Researcher: The target is a plasmid stabilization system protein from Pseudomonadota: MKVILLEPALHELTEARDYYLKQASARIAAAFVEQFESTAALILAHPKLGKPVSSRVRAMPISRFPYSVIYRITPDAIIVLAIAHQRRRPTYWVQRR

The starting design is a 63-residue minibinder: MSREKLLKALKEFRKNGFLSDDDFEGIDPDDPDVKQFKQIREAFKTAKSPEELAERILAILEQ

How does it sit?

Modeller: Every structure and binding outcome here is computed, and none is measured. The binder's first helix lays Ala9, Leu10 and Phe13 on a hydrophobic patch formed by target Leu42, Leu49, Met60 and Pro61. The following loop and Phe37 cover the target's strand around Lys51 and Pro52, while binder Asp33 forms a salt bridge with target Arg58.

Researcher: That design is our incumbent, the base for each mutant until one beats it. Binder Asp23 grazes target Lys51. Would aspartate 23 to asparagine strengthen the grip?

Modeller: No, the predicted grip weakens, and no reliable pose emerges. Removing a negative charge near the lysine may cost some attraction.

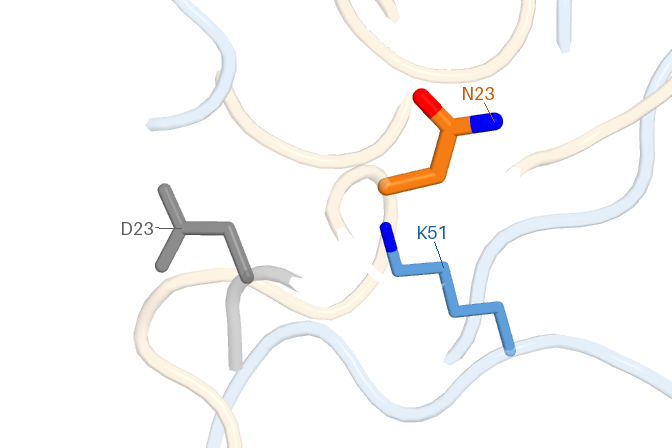
Aspartate 23 to asparagine is overlaid on the earlier pose near target Lys51, with the old side chain gray, the new orange and target residues blue. These views use one predicted model apiece and draw its polar contacts as dashes; the text goes by what most predictions agree on, which may be fewer bonds.

Researcher: Binder Glu12 rests on target Ser63, and Leu61 on target His46 and Lys48. Which way does affinity shift with glutamate 12 to alanine plus leucine 61 to glycine?

Modeller: Sharply downward, by prediction, with no dependable placement. Both mutations trim contacting side chains, and glycine may loosen the helix, but their effects cannot be separated.

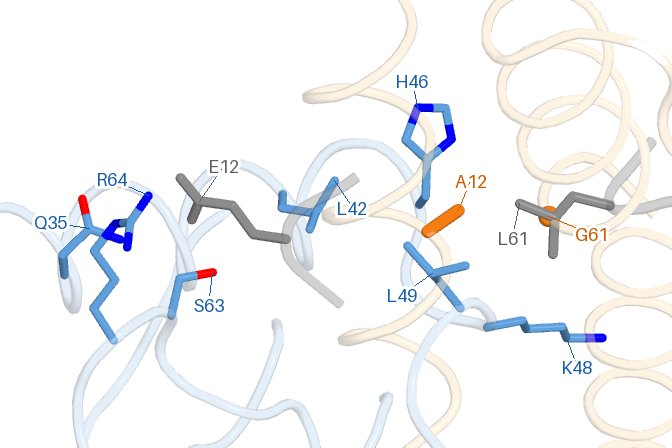
Leucine 61 to glycine and glutamate 12 to alanine are overlaid on the earlier pose near target His46, Lys48 and Ser63.

Researcher: Binder Leu6 brushes target Leu42 and His46, and Asn16 brushes target Ser63 and Arg64. True or false: leucine 6 to serine with asparagine 16 to glutamine would outperform the incumbent.

Modeller: False, it is expected to underperform, and its pose is uncertain. Polar serine may suit the hydrophobic patch poorly, though glutamine could also be responsible.

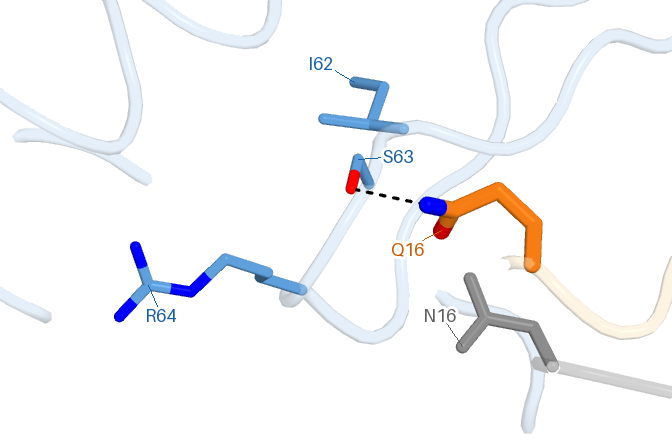
Asparagine 16 to glutamine appears beside target Ser63 and Arg64.

Researcher: Binder Ile27 lies against target Pro52, Val53 and Ser54. Claim: isoleucine 27 to serine leaves binding about equal. True or false?

Modeller: False; predicted binding is worse, with no settled pose. Serine is probably too small and polar to cover that strand.

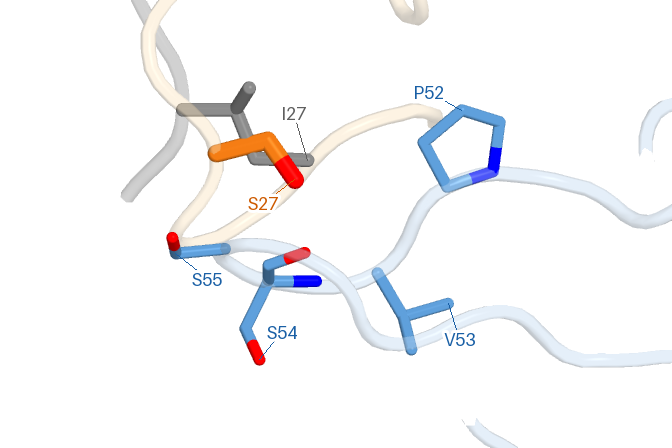
Isoleucine 27 to serine appears beside target Pro52, Val53 and Ser54.

Researcher: Binder Asn16 still skims target Ser63 and Arg64, while Phe37 covers target Gly50, Lys51 and Pro52. Is asparagine 16 to glutamate with phenylalanine 37 to tyrosine harmful or helpful?

Modeller: Helpful in the prediction, so this becomes the incumbent. Glu16 meets target Ser63 and hydrogen-bonds to the Arg64 backbone, and Tyr37 keeps the old ring's contacts, although binder Met1 loses its packing. The hydrogen bond may explain the gain, but neither mutation is tested alone.

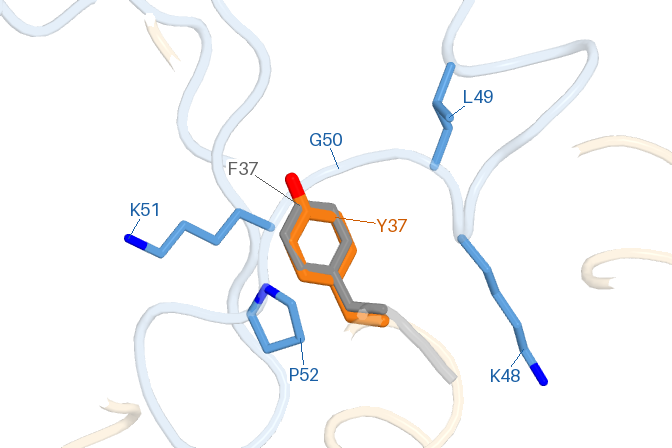
Phenylalanine 37 to tyrosine appears beside target Gly50, Lys51 and Pro52.

Researcher: Here binder Ile27 still touches target Pro52, Val53 and Ser54. Would isoleucine 27 to serine strengthen the grip now?

Modeller: No, the modelled grip weakens again and the pose is unresolved, suggesting that the strand still needs nonpolar bulk against it.

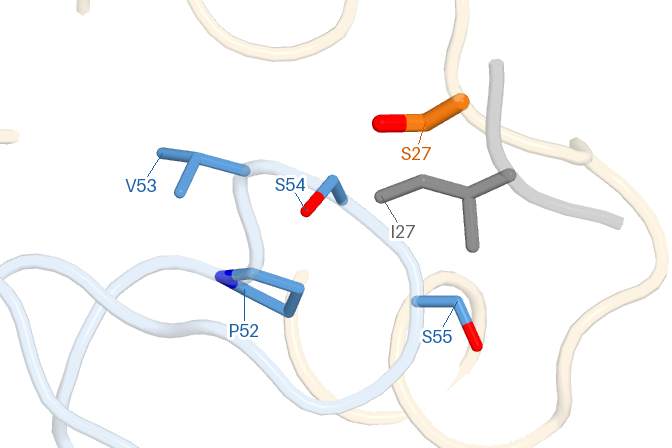
Isoleucine 27 to serine is shown with target Pro52 through Ser55.

Researcher: Binder Leu6 now leans on target His46. Predict how leucine 6 to valine shifts affinity.

Modeller: Downward; computed affinity drops, without a trustworthy pose. Valine's shorter reach or lower helix propensity could be the cause.

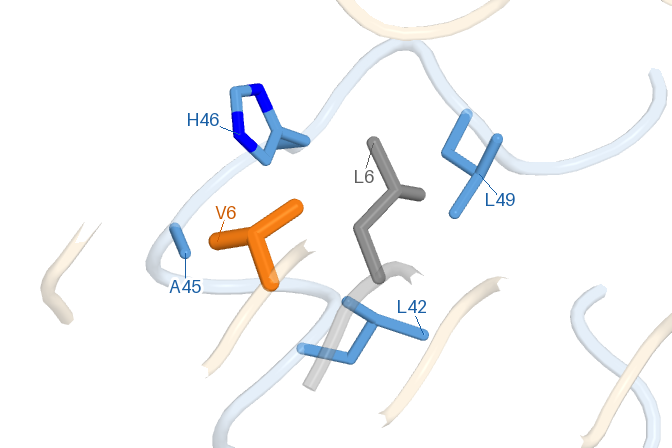
Leucine 6 to valine is shown with target Leu42 and His46.

Researcher: Binder Leu58 only just reaches target His46. True or false: leucine 58 to tyrosine would beat the incumbent.

Modeller: False, it is predicted to do worse. With no clear placement, the contacts offer no explanation.

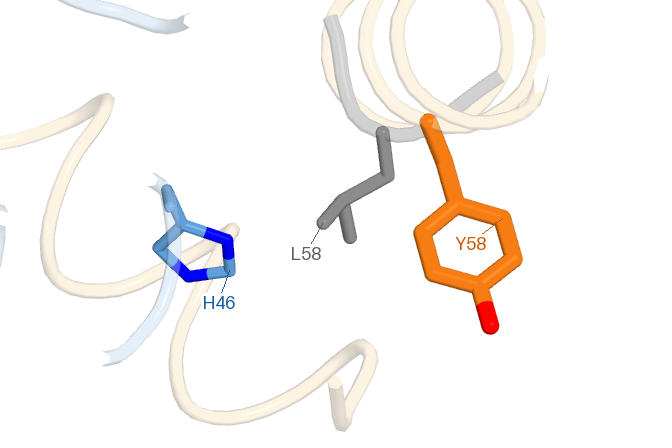
Leucine 58 to tyrosine is shown with target His46.

Researcher: Back to binder Leu6, against target His46. Claim: the leucine 6 to phenylalanine mutant and the incumbent bind about equally.

Modeller: False; the mutant is predicted to bind far better and takes over. Phe6 contacts both target Leu42 and His46, and binder Met1 regains target Ala41 and Leu42. The larger, flat ring probably fills space that leucine leaves open.

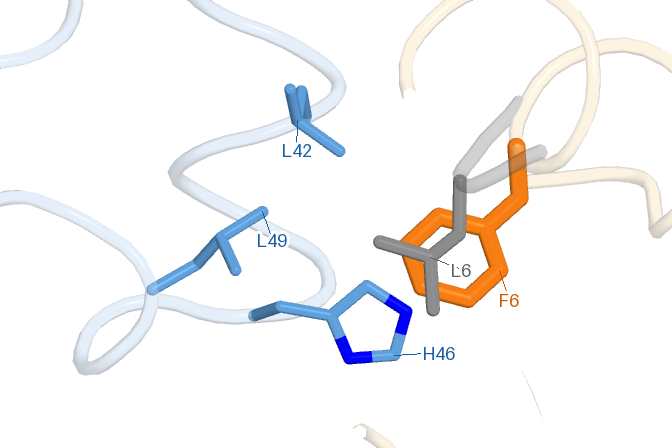
Leucine 6 to phenylalanine is shown with target Leu42, His46 and Leu49.

Researcher: Binder Phe13 touches target Leu42 and Met60, and Phe18 touches target Pro61. Is phenylalanine 13 to leucine with phenylalanine 18 to tyrosine harmful or helpful?

Modeller: Helpful, as modelled, and both carry forward. Leu13 sits on target Met60 and Pro61, while Tyr18 stays on Pro61. Leucine may fit better alongside binder Phe6, but either mutation could supply the gain.

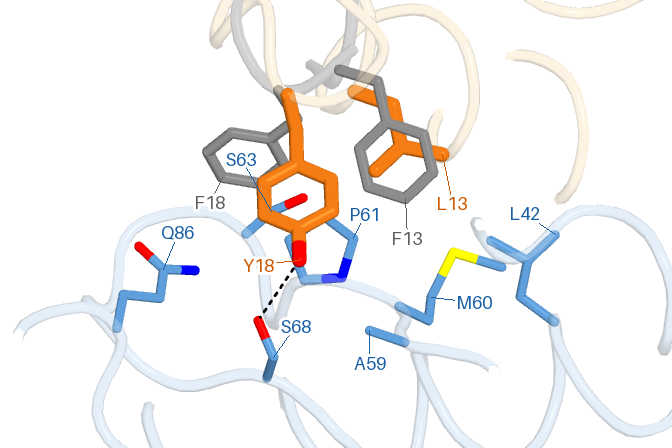
Phenylalanine 13 to leucine and phenylalanine 18 to tyrosine appear near target Leu42, Met60 and Pro61.

Researcher: Binder Phe6 spans target Leu42 and His46. Would phenylalanine 6 to leucine tighten the grip in this setting?

Modeller: No, the predicted grip loosens. Leucine makes only glancing contact with those residues, supporting the idea that the ring's reach matters.

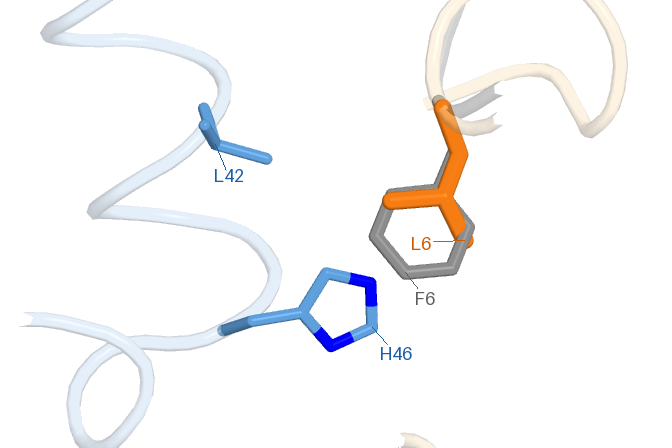
Phenylalanine 6 to leucine appears near target Leu42 and His46.

Researcher: Binder Ile27 remains on target Pro52, Val53 and Ser54. Which way does isoleucine 27 to leucine move affinity?

Modeller: Neither way; expected affinity is about unchanged, so the incumbent stays. Leucine keeps those contacts, and binder Tyr18 gains a hydrogen bond to the target's Lys51 backbone. Hydrophobic bulk seems to matter more here than branching.

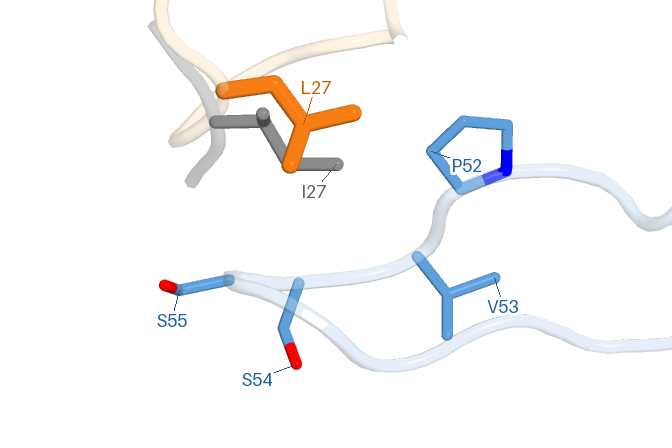
Isoleucine 27 to leucine appears near target Pro52, Val53 and Ser54.

Researcher: Binder Met1 covers target Ala41, Leu42 and Ala45. Binder Glu12 touches target Ser63, hydrogen-bonds to Gln35 and forms a salt bridge with Arg64. True or false: methionine 1 to isoleucine with glutamate 12 to tryptophan would outperform the incumbent.

Modeller: False, it falls short in the prediction. Ile1 keeps only target Leu42 and Ala45. Trp12 lies along target Pro61, Ile62 and Ser63 without glutamate's polar bonds, and binder Glu16 loses its hydrogen bond too. The added packing probably cannot repay these losses.

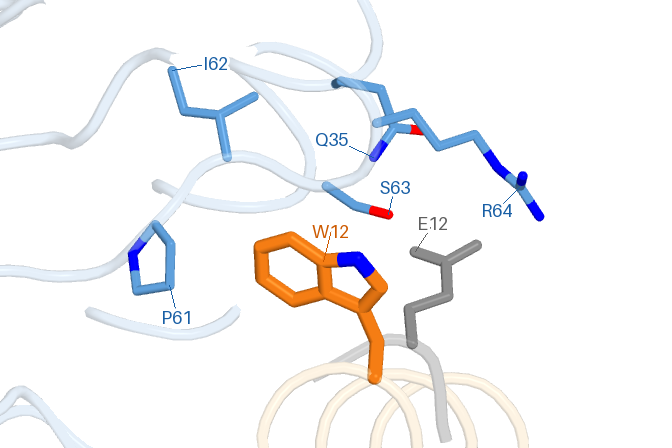
Glutamate 12 to tryptophan is drawn with target Gln35, Pro61, Ser63 and Arg64.

Researcher: Take lysine 15 to alanine, phenylalanine 24 to leucine, isoleucine 27 to leucine and proline 50 to aspartate together. Binder Phe24 touches target Lys51, Ile27 lies on the strand, and Lys15 and Pro50 make no lasting contact. Claim: binding stays about equal.

Modeller: False; computed binding improves, making this the incumbent. Ala15, Leu24 and Asp50 have no stable target contact, and Leu27 keeps target Pro52 and Ser54. Binder Leu19 now meets target Lys51, whose backbone bonds to Tyr18. However, Tyr37 loses target Gly50, and binder Lys8 approaches the similarly charged target Arg64. These mixed changes do not clearly explain the gain.

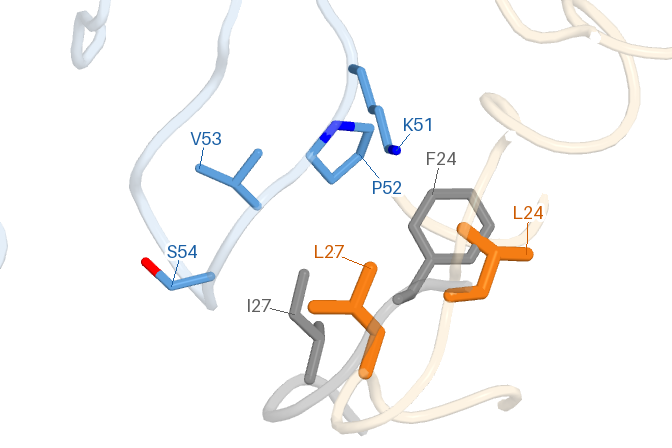
Isoleucine 27 to leucine and phenylalanine 24 to leucine are drawn with target Lys51 through Ser54.

Researcher: Binder Asp23 grazes target Lys51, and Tyr37 rests on target Lys51 and Pro52. Is aspartate 23 to asparagine with tyrosine 37 to tryptophan harmful or helpful?

Modeller: Neither; the prediction is roughly neutral, and the incumbent stands. Asn23 remains marginal and Trp37 adds target Gly50, while binder Leu19 loses target Lys51. Gains and losses may cancel.

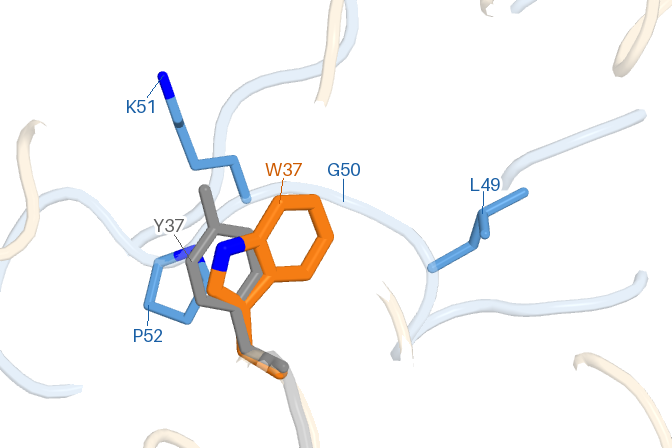
Tyrosine 37 to tryptophan is drawn with target Gly50, Lys51 and Pro52.

Researcher: In the incumbent, binder Leu19 leans on target Lys51. Would leucine 19 to glycine strengthen the grip?

Modeller: Yes, predicted binding strengthens, and the mutation is kept. Gly19 makes no persistent contact, but binder Leu24 now reaches target Lys51 and Tyr37 recovers target Gly50. Glycine's backbone freedom may let the loop settle closer.

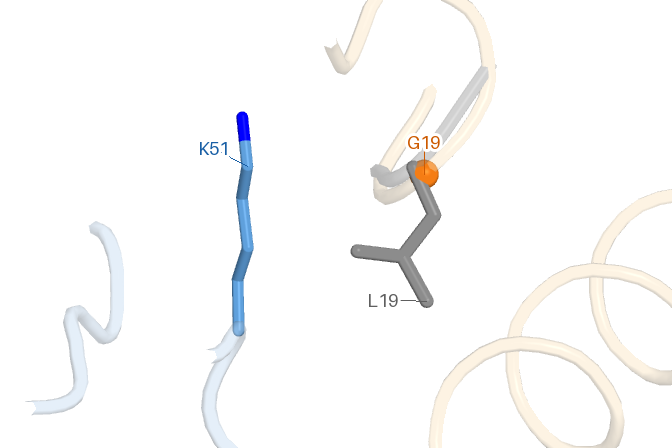
Leucine 19 to glycine is drawn with target Lys51.

Researcher: Which design is best overall?

Modeller: That last mutant, with a confidently modelled interface and far better predicted binding than the start: MSREKFLKALKELRAEGYGSDDDLEGLDPDDPDVKQYKQIREAFKTAKSDEELAERILAILEQ

It carries Phe6, Leu13, Ala15, Glu16, Tyr18, Gly19, Leu24, Leu27, Tyr37 and Asp50.

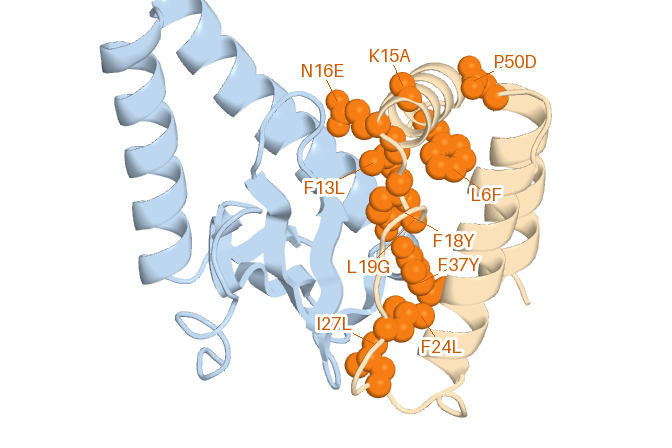
The final complex has the target in pale blue and the binder in pale orange, with side chains that differ from the start as orange spheres.

Researcher: What does this target want from a binder?

Modeller: The predictions favor hydrophobic packing with acidic edges. The clearest preferences are phenylalanine at binder position 6, against target Leu42 and His46, isoleucine or leucine at 27, against the strand around Pro52, and glycine at 19 in the loop.

With less certain individual credit, they favor leucine at 13 and tyrosine at 18 over target Pro61, an aromatic ring at 37 over target Lys51 and Pro52, and leucine at 61 beside target His46 and Lys48. Glutamates at 12 and 16 suit target Ser63 and Arg64, and the unvaried binder Asp33 keeps its salt bridge to Arg58.

They argue against smaller side chains at binder position 6, serine at 27, tyrosine at 58 and asparagine alone at 23. Replacing Glu12 also looks risky, although that evidence comes only from paired mutations.